Q: What surface does this nanobody cover on its target, a bacterial BPSL0067 family protein?

Target: MSYVAANPEAYEGKKVGSGQCVAYVQIAANAPGTGTWKEGIKVIGSQPGTIAKGTVIATFVNGHYPNLSTGNHAAIYLSHDSAGIKVLDQWSGHPVTPRLISPHGGQGSASNDADAFSVVE

Starting nanobody: QVQLVESGGGLVRTGGSLRLSCAASGSISRYDEMKWYRQAPGLQREWIATIFYDGETDYASSVEGRFTGSRENEETVYLYLNNLEPEDTAVYYCEVHSVRTWKTYWGQGTQVTVSS

The predicted pose of the binder on its target:
């Protein structure tokens, strides 16, 4: 159902595949092509411990991962609480690093708003 | 294990500008994102900007085009406030979530007051 990386930290500090966010999760968690991704549960609002560490999460529009140049993102989930989602992710020019994605209630870019992320199924 | 100190606030007239600084010390990684929030009297704290480790900045719609964030180094970020309006009156806070400690730290804030 979901896609889970067994050892997501092994990639820390490295450029994975193309260096885009999707390449990391596809390589680390064997996630399929983005056209097949379905929106699972919202990360924010679920109980901590419901989502396994290493689970692929992403932003969705109408239940689908949009194939846009900006405004969409995929990451590896580590944990979450009311302050946001702890992830490992990469994007162009930014190797795989840990970060906290804070909730911003739909303000700013979806890629930087914890409220925009759901589990990839 | 992280301390944050904001500075640069003050009283300005409508249309004026200020530069806010946030200096961090302690368990800081070069990858830690530094964020700006503000809190007007009687309102909840509002996220206004996130400054990434390479200096890229994401903004809340309420300040986009008027405020500019920048990163000087691992420990210091700025927020340039331009075209200030009375509605921008607030205490401005910086915040970091340290990836070394996995804890969120806040500064004590710096007051910005915009007179009409």
């Amino acid at each position: 159902m979901s896609y889970v990386a067994a050892n997501p930290e092994a990639y820390e500090g490295k450029k994975v595949g193309s260096g885009q966010c999707v390449a990391y999760v596809q390589i680390a968690a064997n996630a399929p092509g983005t056209g097949t991704w379905k929106e699972g549960i919202k990360v924010i609002g679920s109980q901590p411990g419901t989502i396994a560490k290493g689970t692929v999460i992403a932003t969705f529009v109408n239940g689908h991962y949009p194939n846009l140049s900006t405004g969409n993102h995929a990451a590896i989930y580590l944990s979450h609480d009311s302050a946001g989602i702890k992830v490992l992710d990469q994007w162009s020019g930014h190797p795989v690093t840990p970060r906290l994605i804070s909730p911003h209630g739909g303000q700013g870019s979806a890629s930087n708003d914890a409220d925009a992320f759901s589990v990839v199924e | 294990q992280v301390q944050l100190v904001e500075s640069g606030g003050g009283l300005v007239r409508t249309g004026g500008s200020l530069r806010l600084s946030c200096a961090a010390s302690g368990s800081i990684s070069r990858y830690d994102e530094m964020k700006w929030y503000r809190q007007a009297p009687g309102l909840q704290r509002e996220w206004i900007a996130t400054i990434f480790y390479d200096g890229e900045t994401d903004y809340a719609s309420s300040v986009e085009g008027r405020f500019t964030g920048s990163r000087e180094n691992e420990e210091t970020v700025y927020l340039y406030l331009n075209n200030l309006e009375p509605e921008d009156t607030a205490v401005y806070y910086c915040e970091v979530h340290s990836v070394r400690t996995w804890k969120t730290y806040w500064g004590q804030g710096t007051q910005v007051t915009v007179s009409s």

A: It covers short strands, including the target's Thr97 to Leu100, and loops bearing Trp91, His94 and Gln107 to Asn112. Numbering runs sequentially along each chain, without an antibody scheme. All structures and binding effects here are computed, not measured.

Q: Does the starting nanobody gain or lose affinity with Glu33Lys in CDR1 and Asp58Tyr in CDR2?

A: It loses predicted affinity. In the baseline, the best design so far, Glu33 forms a salt bridge with the target's Arg99, and Asp58 hydrogen-bonds to its Ser109 backbone and Asn112. The variant has no reliable placement. Charge repulsion or tyrosine's bulk could be responsible.

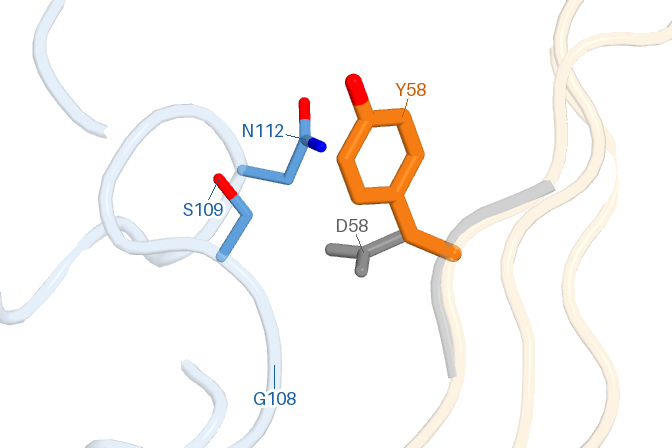
Asp58Tyr, overlaid on the baseline pose, with the old side chain gray, the new one orange and the target's Gly108, Ser109 and Asn112 blue. These views use one predicted model apiece and draw its polar contacts as dashes; a bond that most other predictions lack is treated as absent in the text.

Q: What does Val99Thr in CDR3 do to binding?

A: Improvement, as predicted, making this the baseline. Valine touches the target's Pro98, while threonine also reaches Arg99. The binder's Trp102 gains contact with that arginine and leaves the target's Leu78. Threonine keeps valine's branched shape and adds a hydroxyl, which may suit this partly polar patch.

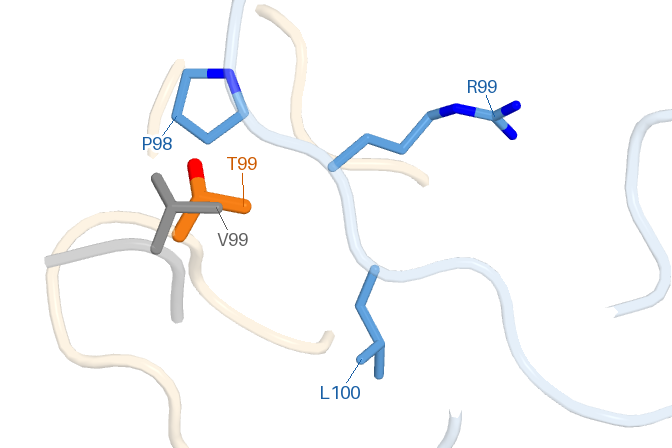
Val99Thr beside the target's Pro98, Arg99 and Leu100.

Q: Is the effect of Tyr31Met in CDR1 with Trp102Tyr in CDR3 positive, negative or null?

A: Strongly negative in the prediction. Tyr31 rests against the target's His94, Pro95 and Thr97, and Trp102 spans its Lys86 and Pro98 to Leu100. With both broad rings replaced, no dependable pose emerges.

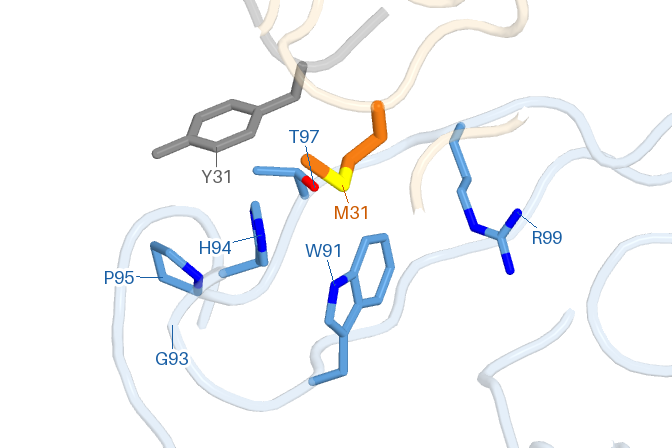
Tyr31Met near the target's His94, Pro95 and Thr97.

Q: Does Thr99Ser gain or lose affinity?

A: It is predicted to lose a great deal, and its placement becomes uncertain. Serine keeps the hydroxyl but lacks the methyl group, suggesting that threonine's branched shape matters against the target's Pro98 and Arg99.

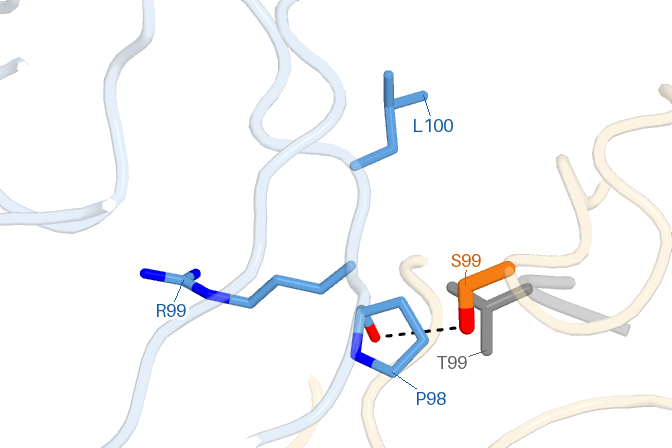
Thr99Ser beside the target's Pro98 and Arg99.

Q: How would you sum up Tyr31Ser with Tyr53Leu in CDR2?

A: A steep predicted decline. Both tyrosines lean on the target's His94, and Tyr53 hydrogen-bonds to the backbone there and at Gly93. Removing both rings plausibly leaves that loop unsupported, and the variant finds no convincing pose.

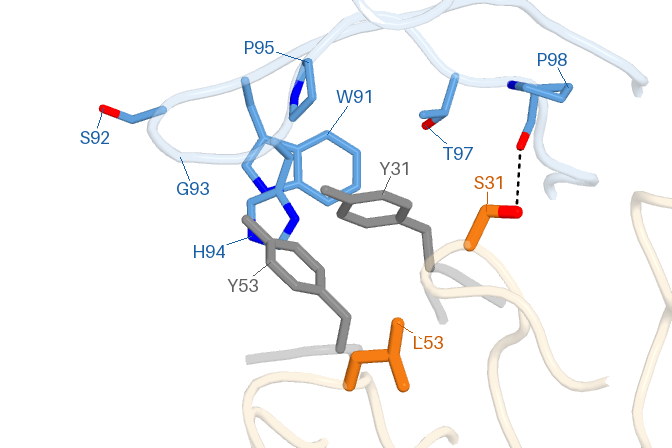
Tyr31Ser and Tyr53Leu around the target's Gly93, His94 and Pro95.

Q: Which way do Tyr31Ile and Glu33Tyr move affinity?

A: Sharply downward, by prediction. They remove the ring lying on the target's His94, Pro95 and Thr97 and the charge paired with its Arg99. The resulting pose is too uncertain to separate their effects.

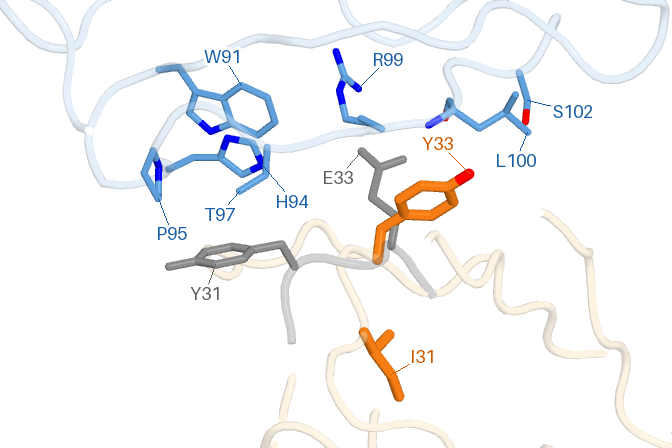
Tyr31Ile and Glu33Tyr, overlaid on the baseline pose, near the target's His94, Thr97 and Arg99.

Q: Is affinity gained or lost with Glu33Gln and, in CDR2, Phe52Tyr?

A: Much is lost in the model. Glutamine cannot form the salt bridge to the target's Arg99, and tyrosine adds a hydroxyl to the ring touching its Asn112. Modest as these substitutions look, no trustworthy pose remains.

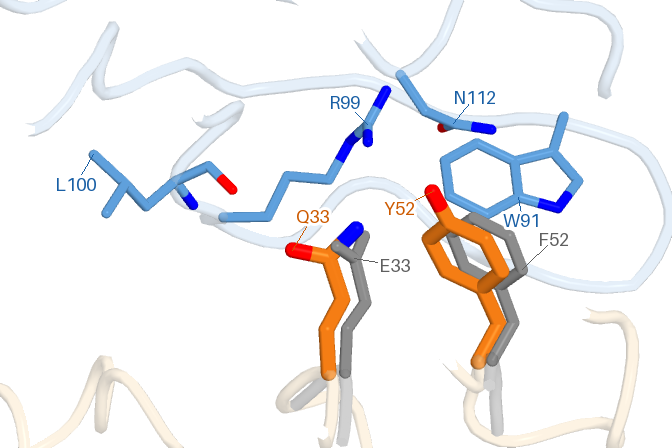
Glu33Gln and Phe52Tyr with the target's Trp91, Arg99 and Asn112.

Q: What is the consequence of Tyr31Phe with Phe52Tyr?

A: A large computed decline, again without a settled pose. One hydroxyl disappears near the target's Pro95 and another appears near its Asn112. Both variants containing Tyr52 fare badly, so its hydroxyl may fit poorly, but neither isolates it.

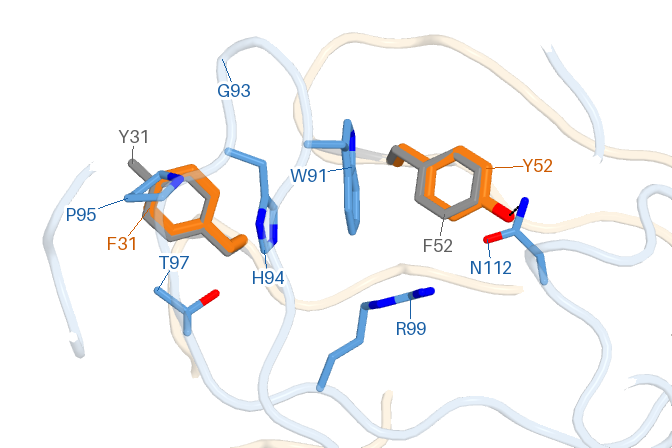
Tyr31Phe and Phe52Tyr with the target's His94, Pro95 and Asn112.

Q: Are Tyr31Arg and Glu33Gly together positive, negative or null?

A: About null in the prediction, so the baseline stays. Arg31 forms a salt bridge with the target's Asp89, hydrogen-bonds to Thr97 and nearby backbone, and lies against Trp91 and His94. However, it approaches the target's positively charged Arg99, whose salt bridge vanishes with Gly33. The binder's Tyr53 also loses contacts while Asp54 and Ala60 gain some. Gains and losses may cancel.

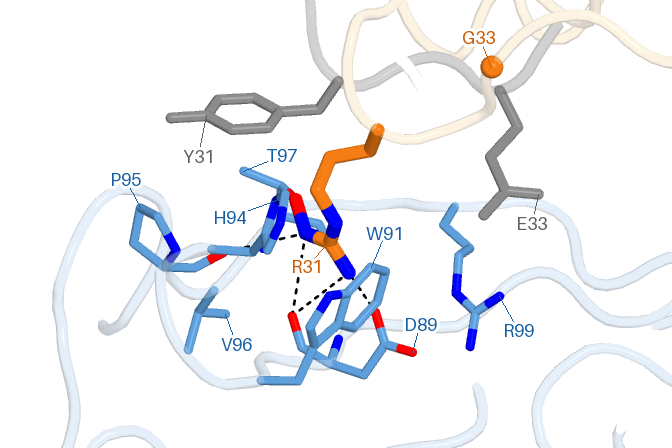
Tyr31Arg and Glu33Gly among the target's Asp89, Trp91, Thr97 and Arg99.

Q: Does Thr99Asp gain or lose affinity?

A: It loses modelled affinity. Aspartate still touches the target's Pro98 but no longer Arg99, despite their opposite charges, and the binder's Glu33 stops packing against that arginine. Shape seems to count for more than charge here.

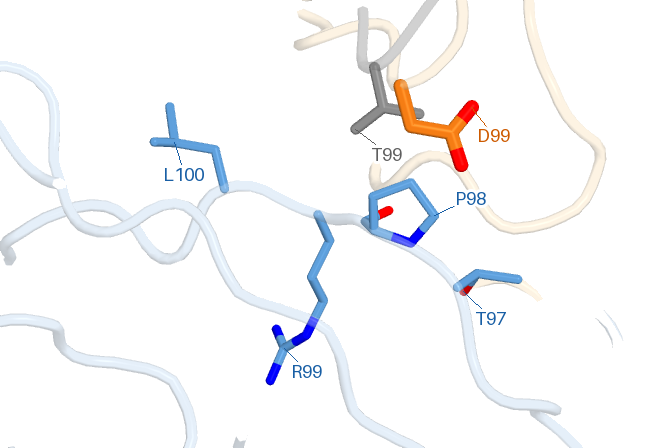
Thr99Asp beside the target's Pro98 and Arg99.

Q: In brief, what follows from His97Met and Trp102His, both in CDR3?

A: A severe predicted decline. His97 touches the target's Leu100, next to the strand surface under Trp102. Histidine's small ring probably cannot cover what tryptophan does, though methionine may contribute too. The variant cannot be placed reliably.

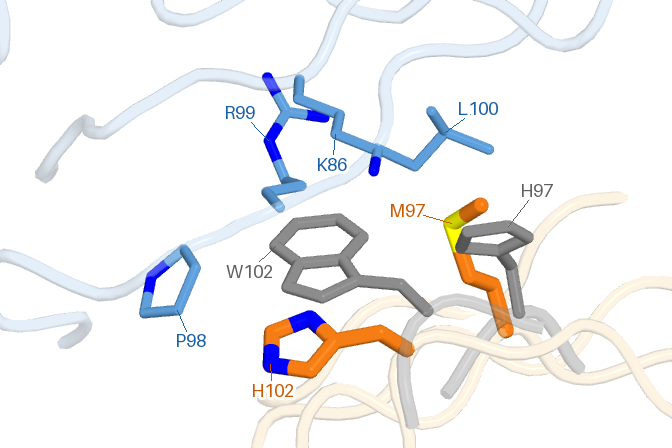
His97Met and Trp102His, overlaid on the baseline pose, by the target's Lys86, Pro98 and Leu100.

Q: What sign does the effect of Tyr53Phe with Ser98Asn in CDR3 take?

A: Positive, as computed, and both substitutions enter the baseline. Phe53 gives up tyrosine's backbone hydrogen bonds but lies against the target's Gly93 and His94, so the ring may be sufficient. Neither serine nor asparagine at binder position 98 contacts the target steadily, and the credit cannot be divided.

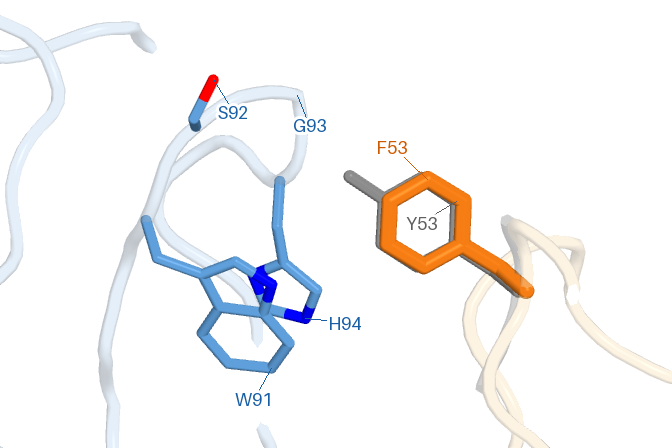
Tyr53Phe beside the target's Gly93 and His94.

Q: Does Trp102Leu strengthen or weaken binding?

A: It greatly weakens predicted binding and leaves no credible pose. This substitution isolates the tryptophan, whose broad, flat rings apparently bridge the target's Lys86 and Pro98 to Leu100 as leucine cannot.

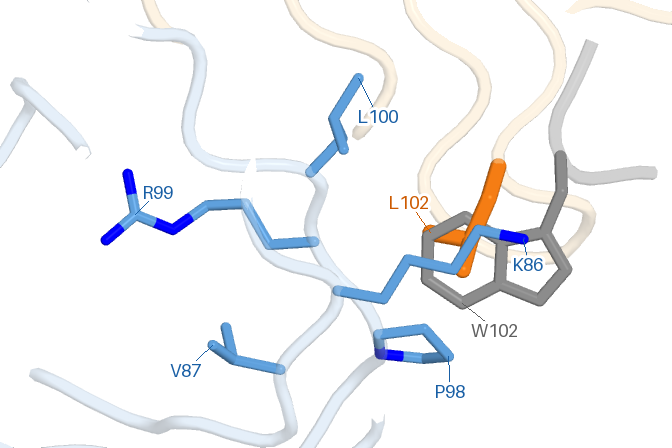
Trp102Leu, overlaid on the baseline pose, by the target's Lys86, Pro98, Arg99 and Leu100.

Q: What is the short verdict on Thr99Asn with Trp102Ile?

A: A major predicted decline, with the placement unresolved. Both original residues press on the target's Pro98 and Arg99. Losing tryptophan could suffice to explain it, leaving asparagine's effect unknown.

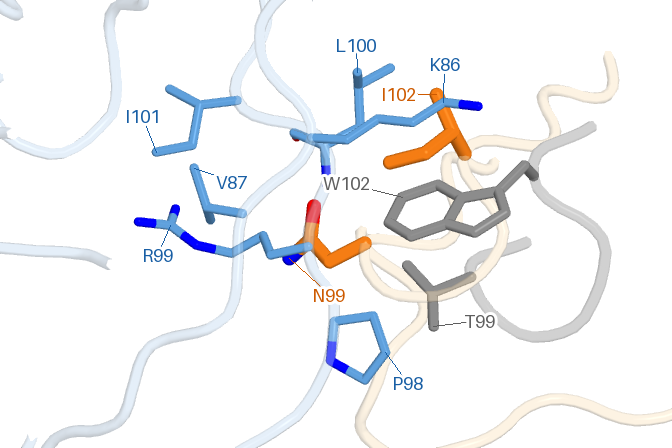
Thr99Asn and Trp102Ile, overlaid on the baseline pose, near the target's Pro98 and Arg99.

Q: Is Phe53Tyr with Thr99Leu positive, negative or null?

A: Very negative in the model. Tyr53 regains a hydrogen bond to the target's Gly93 backbone, and Leu99 still touches its Pro98 and Arg99, so the contacts do not explain the drop. Earlier baselines tolerate Tyr53, which casts suspicion on leucine without proving it.

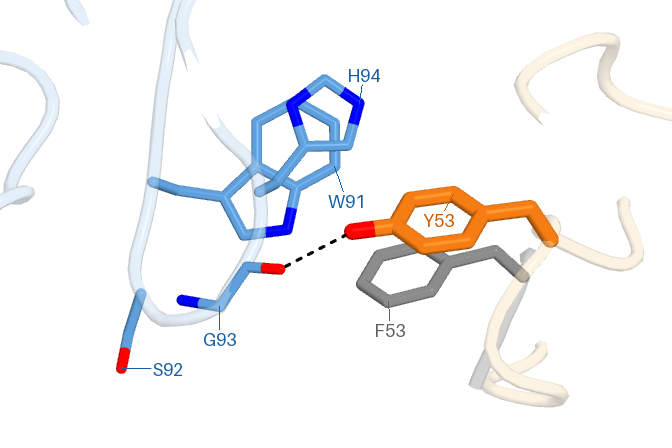
Phe53Tyr beside the target's Gly93 and His94.

Q: Do Glu33Pro and His97Asp gain or lose affinity?

A: They gain predicted affinity, and both are kept. Pro33 makes no lasting target contact, so the salt bridge to the target's Arg99 goes. Asp97 touches the target's Leu100 as histidine does, and the binder's Phe52 picks up contact with the target's Trp91. Proline might stiffen CDR1, but neither substitution is tested alone.

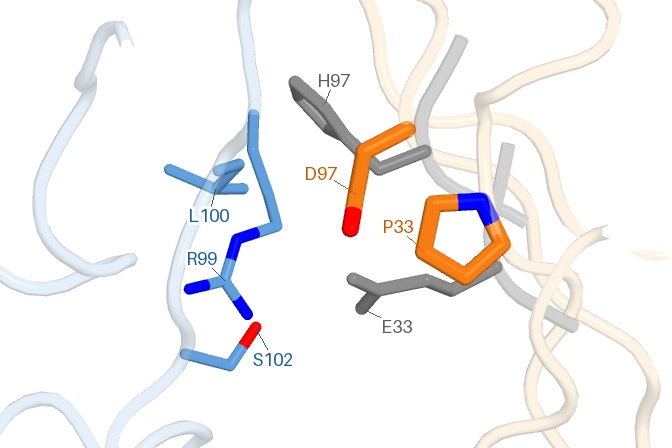
Glu33Pro and His97Asp near the target's Arg99, Leu100 and Ser102.

Q: Which design is best overall?

A: That last variant, carrying Glu33Pro, Tyr53Phe, His97Asp, Ser98Asn and Val99Thr. It is predicted to bind far better than the start, with a confidently modelled interface.

Final nanobody: QVQLVESGGGLVRTGGSLRLSCAASGSISRYDPMKWYRQAPGLQREWIATIFFDGETDYASSVEGRFTGSRENEETVYLYLNNLEPEDTAVYYCEVDNTRTWKTYWGQGTQVTVSS

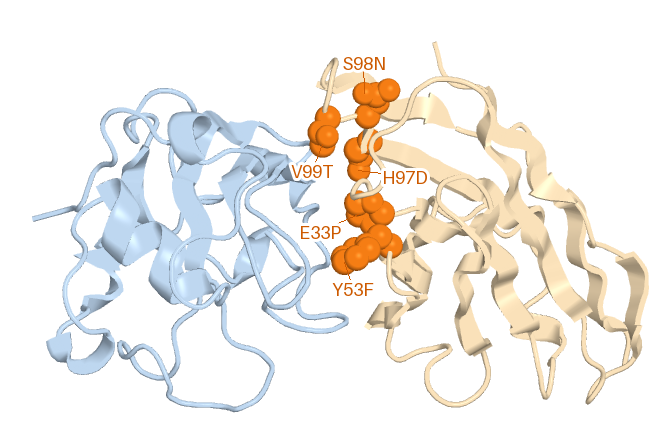
The final complex, with the target pale blue, the binder pale orange and side chains that differ from the start as orange spheres.

Q: What does this target want from a binder?

A: The predictions favor tryptophan at binder position 102 and small, branched threonine at 99, together covering the target's Pro98 and Arg99. They favor rings at 31 and 53 against the target's His94 loop, although Arg31 with Gly33 does about as well, and phenylalanine at 52 against its Trp91 and Asn112. Pro33 with Asp97 is preferred even without the original salt bridge.

The binder's Asp58 retains hydrogen bonds to the target's Ser109 and Asn112. Binder residues Lys35, Trp47 and Ser61 contact the target's loop from Ser102 to Gly108, but are never varied.

The predictions argue against smaller side chains at binder position 102 and against serine or aspartate at 99. Leu99, Tyr52, and Lys33 with Tyr58 also look unfavorable, on the weaker evidence of paired substitutions.